Interviewer: The target is a C2 domain-containing protein from an oomycete, possibly just one domain of it, and the binder is a nanobody.

The target sequence is: MFAVHVTLVKAVDLPSADFNGKSDPYVVFKLGNTTHKSSMIPANLNPEWDPEETFAFISDEPKSAVLDVQVFDHDRISKDDKIGFCNVPLAAFLDKPESEVLMYELELPGAFAKQKRKSAIMLEIKLEKED

The starting nanobody is: EVQLLESGGGEVQPGGSLRLSCAASGFKFSKYAMSWYRQAPGKQREWVSTILSDGTAYYAESVKGRFTISRDNAKNTLYLQMSSLRAEDTAVYYCAKTFPSPEGGGLSGFEIDYWGQGTLVTVKP

Modelled complex:
Amino acid sequence: MFAVHVTLVKAVDLPSADFNGKSDPYVVFKLGNTTHKSSMIPANLNPEWDPEETFAFISDEPKSAVLDVQVFDHDRISKDDKIGFCNVPLAAFLDKPESEVLMYELELPGAFAKQKRKSAIMLEIKLEKED
Amino acid sequence: EVQLLESGGGEVQPGGSLRLSCAASGFKFSKYAMSWYRQAPGKQREWVSTILSDGTAYYAESVKGRFTISRDNAKNTLYLQMSSLRAEDTAVYYCAKTFPSPEGGGLSGFEIDYWGQGTLVTVKP
Repeated sequence: MFAVHVTLVKAVDLPSADFNGKSDPYVVFKLGNTTHKSSMIPANLNPEWDPEETFAFISDEPKSAVLDVQVFDHDRISKDDKIGFCNVPLAAFLDKPESEVLMYELELPGAFAKQKRKSAIMLEIKLEKED
Repeated sequence: EVQLLESGGGEVQPGGSLRLSCAASGFKFSKYAMSWYRQAPGKQREWVSTILSDGTAYYAESVKGRFTISRDNAKNTLYLQMSSLRAEDTAVYYCAKTFPSPEGGGLSGFEIDYWGQGTLVTVKP
């Protein structure tokens, strides 16, 4: 059994969800049956979470586990739009005694892909074996 | 407050050597990859070298075998040992806090939160 710590640092070059050229991004992380949601950063295509936000998960089989990362635009009146996503396999972190902040490119869904952005999210992922 | 302070630049003859330093503060240095970039007069800033937090180093082809990047995580300091210097190495050299891709040492200029002010290296003709 492994504790999985995901630290959200920042995202860059997110797509705009409205006419004013802005988005109100937040991030949803899912691993197995556990879901965590970050705070929202209003009106920012390059949001920084300060302080950084850390989310804890449990994984029994990290060699095959994949962290689901979804970036949404919050809309007070209508349904929130998914504006970016990626999947992060956890196997790469099994034998790493120290963690590092890494860049993960986001795939842009639907019409957001037409904005031709190079959106990315910066995460630190650490696995610790639990007894 | 993030600070990156380069030093060690100067004038040198072709074939000479210089050692650049970058003192870092205001962030957890050991959690970040660090890079050197350079900008020659009238040219775009170009990547020179990156070192990961674990000491793994990557080099641009133009400097491979002549430059050595290193870091001291206890002193929050990044280094670039330059040898066999050539006229085309003349540039302002910048230290940068960087975010590598998990599949390699790929870096994006737009993910760099902070650049140093630079240190000038001049290789005489």

Where do they meet?

Designer: The site spans strand residues, including the target's K10, V12, L102 to E105, M122 and E124, and its loop residues E52 and S99 to V101. Numbering runs sequentially along each chain, without an antibody scheme. All structures and outcomes here are computed predictions, untested by experiment.

Interviewer: The binder's K31, in CDR1, forms a salt bridge with target E124 and a backbone hydrogen bond with V101. After K31Y, does binding go down?

Designer: Yes, predicted binding falls sharply, and the mutant has no reliable pose. Tyrosine removes the positive charge and puts a bulky ring beside a glutamate, which probably explains the loss.

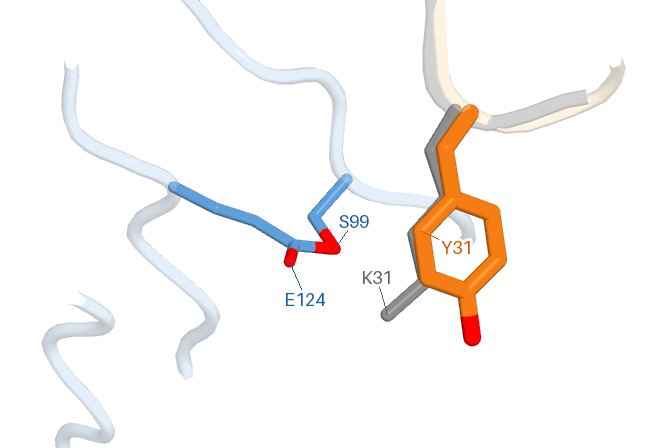
K31Y, with the old side chain in gray, the new one in orange, and target S99 and E124 in blue. Only one of the repeated predictions is pictured each time, with dashes for its possible hydrogen bonds; the text goes by what most predictions agree on, which may be fewer bonds.

Interviewer: S108, in the binder's CDR3, has no lasting contact with the target. Does S108M make a better or a worse binder?

Designer: Neither; it is predicted to be comparable to the parent, meaning the best design so far, and is not kept. Binder F99 gains contact with target M103, but the methionine itself finds no steady partner.

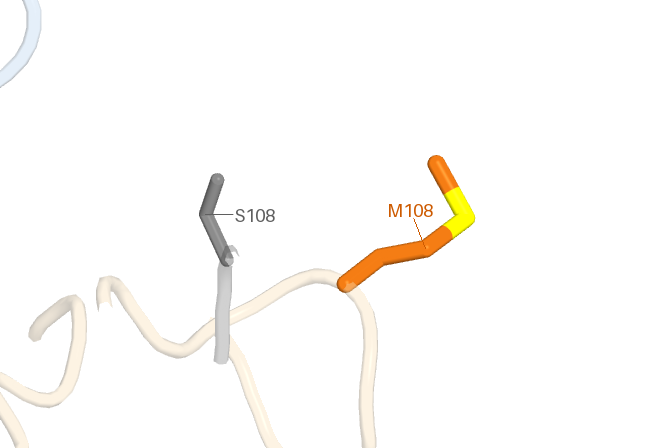
S108M, with no target residue near enough to be drawn.

Interviewer: A33, in CDR1, only grazes target E100. Is A33S neutral for binding?

Designer: No, the prediction is that it's detrimental, even though serine forms a hydrogen bond with E100. Perhaps that bond does not repay the cost of stripping water from both polar groups, or the space suits only a very small side chain.

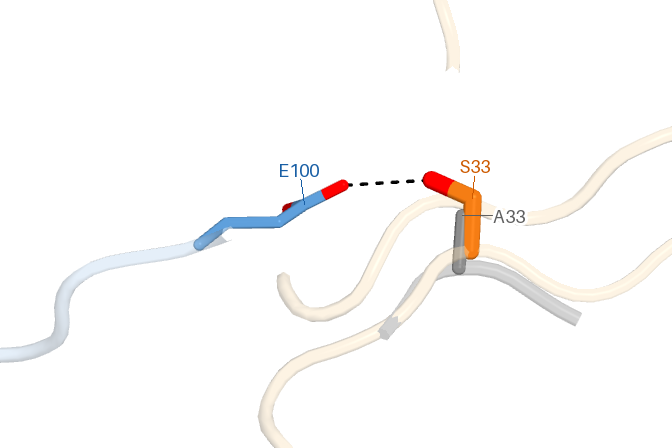
A33S beside target E100.

Interviewer: F99, in CDR3, rests against the target's K10, V101 and M122. How does F99M change affinity?

Designer: It is expected to lower it greatly, and no convincing bound arrangement emerges. Methionine is hydrophobic too, but its flexible chain probably cannot replace a flat, rigid ring across those side chains.

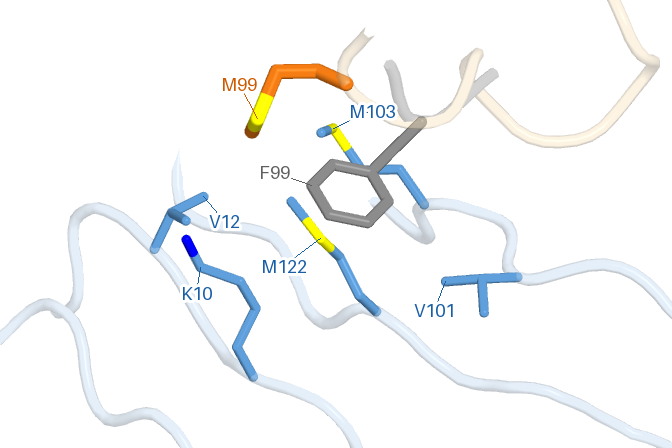
F99M among target K10, V12, V101, M103 and M122.

Interviewer: The binder's S101, also in CDR3, just brushes target M103. Does binding drop with S101N?

Designer: No, it stays level in the prediction, so the parent stands. Asparagine lies more fully against M103, but a polar amide presumably earns little from touching a nonpolar side chain.

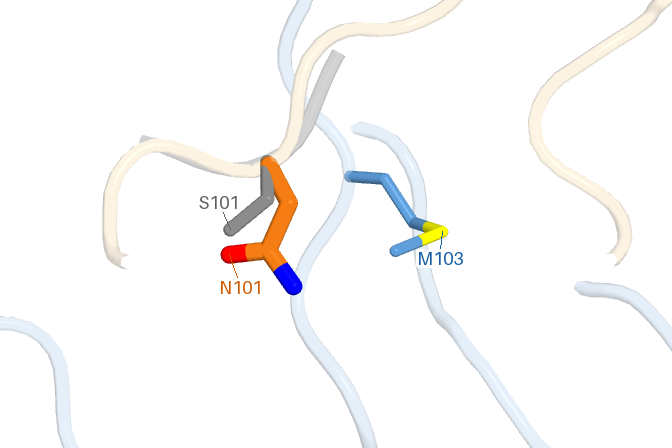
S101N next to target M103.

Interviewer: Binder P100 leans on target L102, and its backbone hydrogen-bonds to that of M103. Is the P100L mutant a better or a worse binder?

Designer: A worse one, as modelled. The backbone bond survives, but the L102 contact goes, as does that between binder E111 and target M122. New contacts from binder K28, K31 and F99 to target E52, S99 and M103, respectively, do not compensate. Proline's ring probably holds CDR3 in a shape that fits this strand.

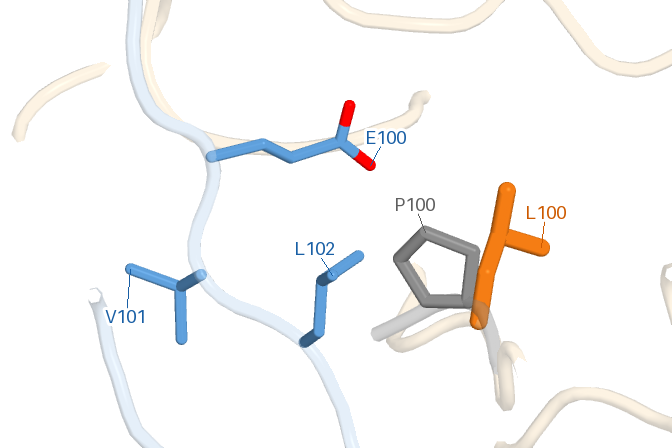
P100L with target E100, V101 and L102.

Interviewer: Back at binder S101, with its faint contact to target M103, is S101D a neutral substitution?

Designer: No, it is predicted to be very detrimental. The nanobody shifts, aspartate makes no stable contact, and binder E111 leaves target M122. Since the similarly sized asparagine is tolerated, the likely problem is negative charge at a site already rich in glutamates.

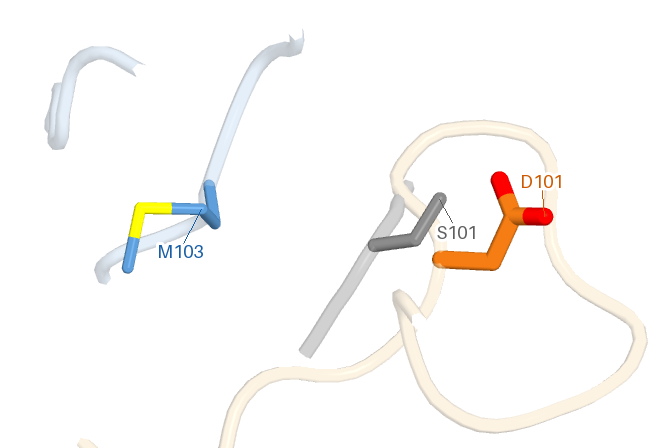
S101D next to target M103.

Interviewer: Y32, in CDR1, hydrogen-bonds to target E52 and sits against V101. What does Y32K do to affinity?

Designer: It lowers the expected affinity steeply, leaving no dependable pose. Lysine could in principle pair with E52, but that apparently cannot replace a ring that covers valine while presenting a hydroxyl to the glutamate.

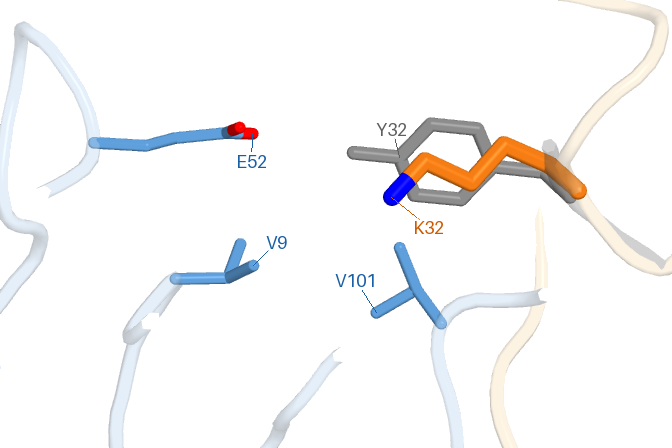
Y32K with target V9, E52 and V101.

Interviewer: Binder K31 pairs with target E124 and bonds to the backbone of V101. Does binding go down after K31R?

Designer: No, predicted binding goes up, and this mutant becomes the parent. Arginine keeps the backbone bond, lies against V101, and forms salt bridges with both E124 and E52 of the target. Its longer reach and broad charged tip probably let it join the glutamates on either side.

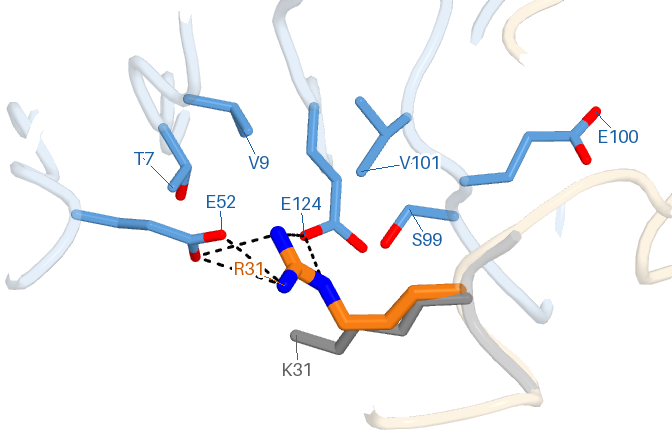
K31R amid target T7, V9, E52, V101 and E124.

Interviewer: P102, in the binder's CDR3, contacts the target's L102 and Y104. Does P102L give a better or a worse binder?

Designer: A better one by prediction, so it is carried forward with K31R. The new leucine touches target L102 but no longer Y104. A closer hydrophobic fit or a freer backbone may help, though the contacts alone do not explain the gain.

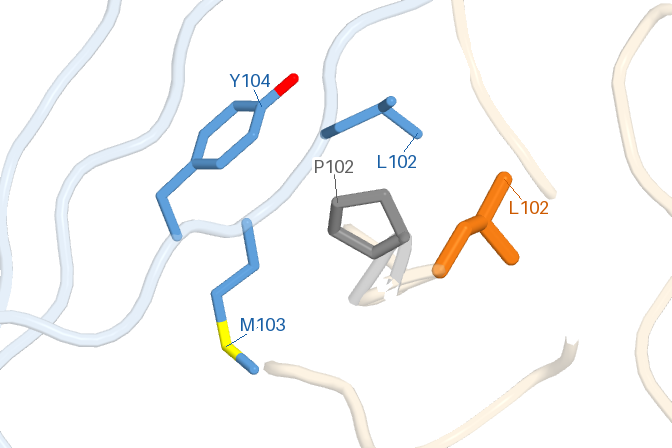
Binder P102L with target L102, M103 and Y104.

Interviewer: Binder A33 still only skims target E100. Is A33D neutral?

Designer: No, computed binding is far weaker, and the nanobody cannot be placed with confidence. Aspartate would bring a negative charge close to E100. Together with the serine result, this suggests that a larger, polar side chain fits poorly here and that charge repulsion adds to the cost.

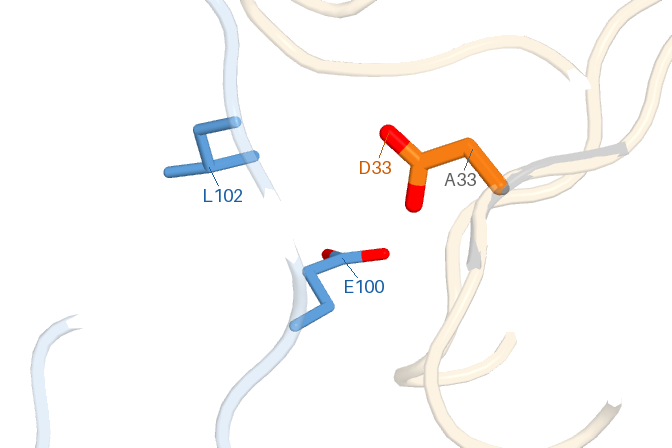
A33D with target E100 and L102.

Interviewer: F110, in CDR3, makes glancing contact with target M103. How does F110Y affect affinity?

Designer: It is predicted to leave it about unchanged, and the parent stays. Tyrosine meets M103 just as lightly, and its added hydroxyl seems to find nothing useful to do.

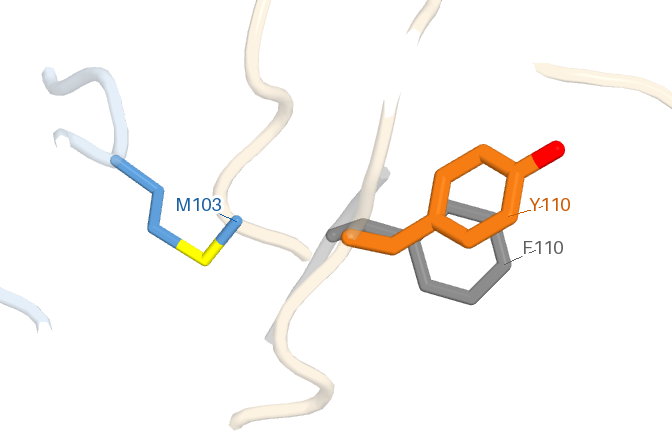
F110Y near target M103.

Interviewer: The ring of binder F99 spans target K10, V101 and M122. Does binding fall with F99W?

Designer: Yes, modelled binding falls a long way. Tryptophan touches the same residues, but binder D113 loses its salt bridge to target K10, and binder E111 loses contact with target V12. The larger ring probably disturbs its neighbours. With methionine also faring badly, the position seems to need phenylalanine's particular size and shape.

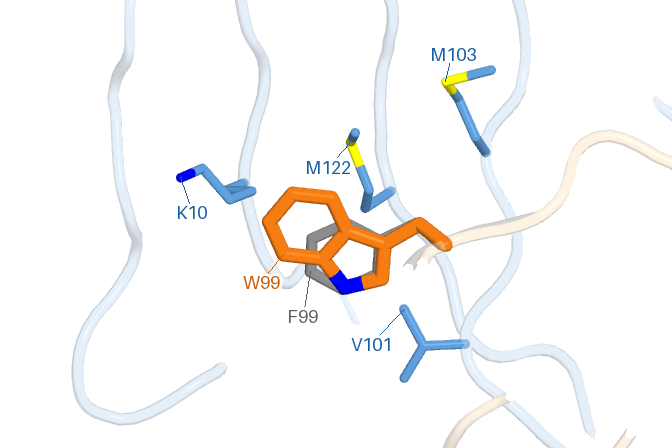
F99W among target K10, V101, M103 and M122.

Interviewer: In the parent, L52 of CDR2 lies against target E100. Is the binder better or worse with L52T?

Designer: Neither; the predictions are comparable, and leucine stays. The shorter threonine hardly reaches E100, which suggests that this contact contributes little.

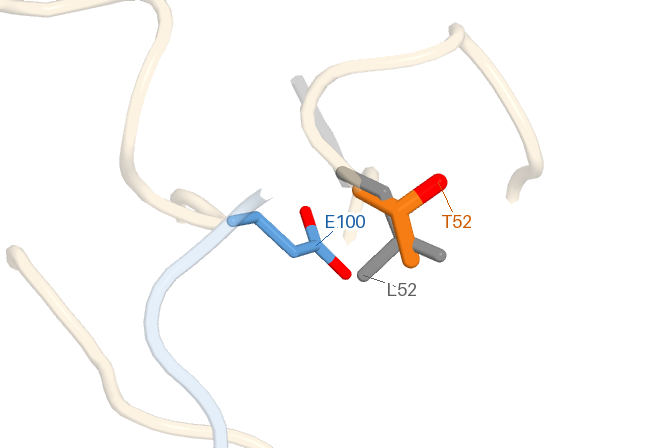
L52T beside target E100.

Interviewer: Binder F110 remains at the fringe of target M103. Is F110I neutral as far as binding goes?

Designer: No, it is predicted to be beneficial, and it joins the parent. Isoleucine itself still only grazes M103, but neighbouring binder E111 now settles against that methionine, a contact present at the start but missing just before this substitution. The benefit may be indirect, with a compact, branched side chain letting the loop sit better than either aromatic ring does.

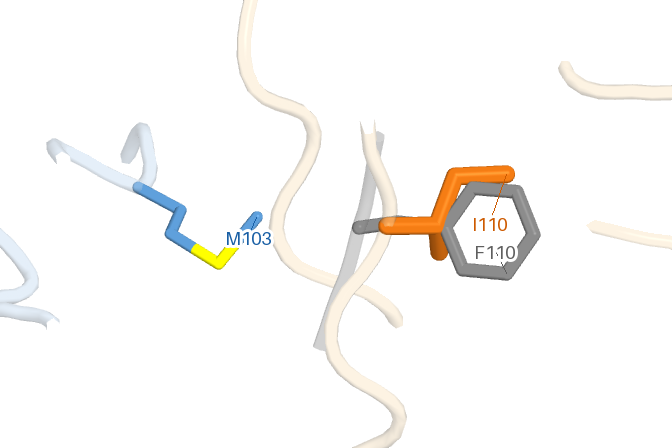
F110I near target M103.

Interviewer: In this parent, binder S101 rests against target M103. How does S101L change affinity?

Designer: Expected affinity is about the same, so serine stays. Leucine keeps the M103 contact, while binder E103 loses its hydrogen bond to the backbone of target E105. Any hydrophobic gain may be offset by that loss.

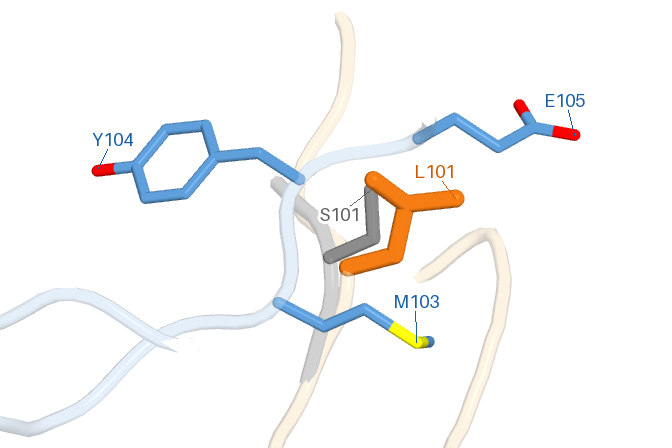
S101L with target M103, Y104 and E105.

Interviewer: Which design ranks highest overall?

Designer: The one combining K31R, P102L and F110I, which is predicted to bind far better than the starting nanobody.

Its sequence is: EVQLLESGGGEVQPGGSLRLSCAASGFKFSRYAMSWYRQAPGKQREWVSTILSDGTAYYAESVKGRFTISRDNAKNTLYLQMSSLRAEDTAVYYCAKTFPSLEGGGLSGIEIDYWGQGTLVTVKP

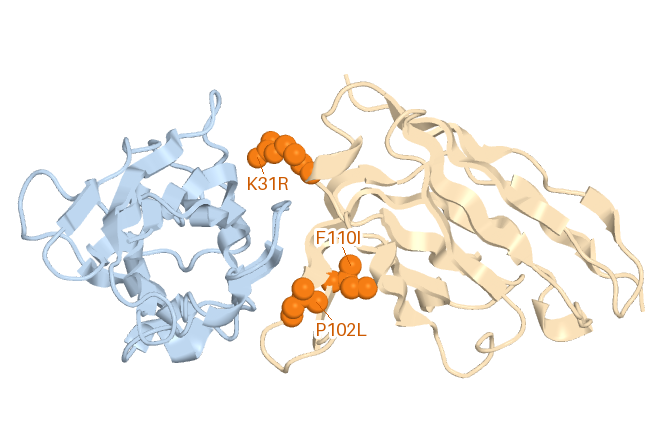
The whole final complex, with the target in pale blue, the binder in pale orange, and side chains that differ from the start as orange spheres.

Interviewer: What does this target want from a binder?

Designer: The predictions favor a closely fitted hydrophobic centre with complementary charges around it. In the binder, that means phenylalanine at 99 against target K10, V101 and M122, tyrosine at 32 over V101, and arginine at 31 between E52 and E124. The backbones of binder R31 and P100 hydrogen-bond to target V101 and M103, and proline is preferred to leucine at 100. Binder S53 bonds to target E100, binder D113 pairs with K10, and binder E111 covers V12, M103 and M122, though no mutant probes those positions.

The predictions also favor alanine at binder position 33, leucine at 102 and isoleucine at 110, while 52, 101 and 108 tolerate the uncharged replacements tried. They argue against aspartate at 33 or 101, serine at 33, tyrosine at 31, lysine at 32, and either a flexible chain or a larger ring at 99.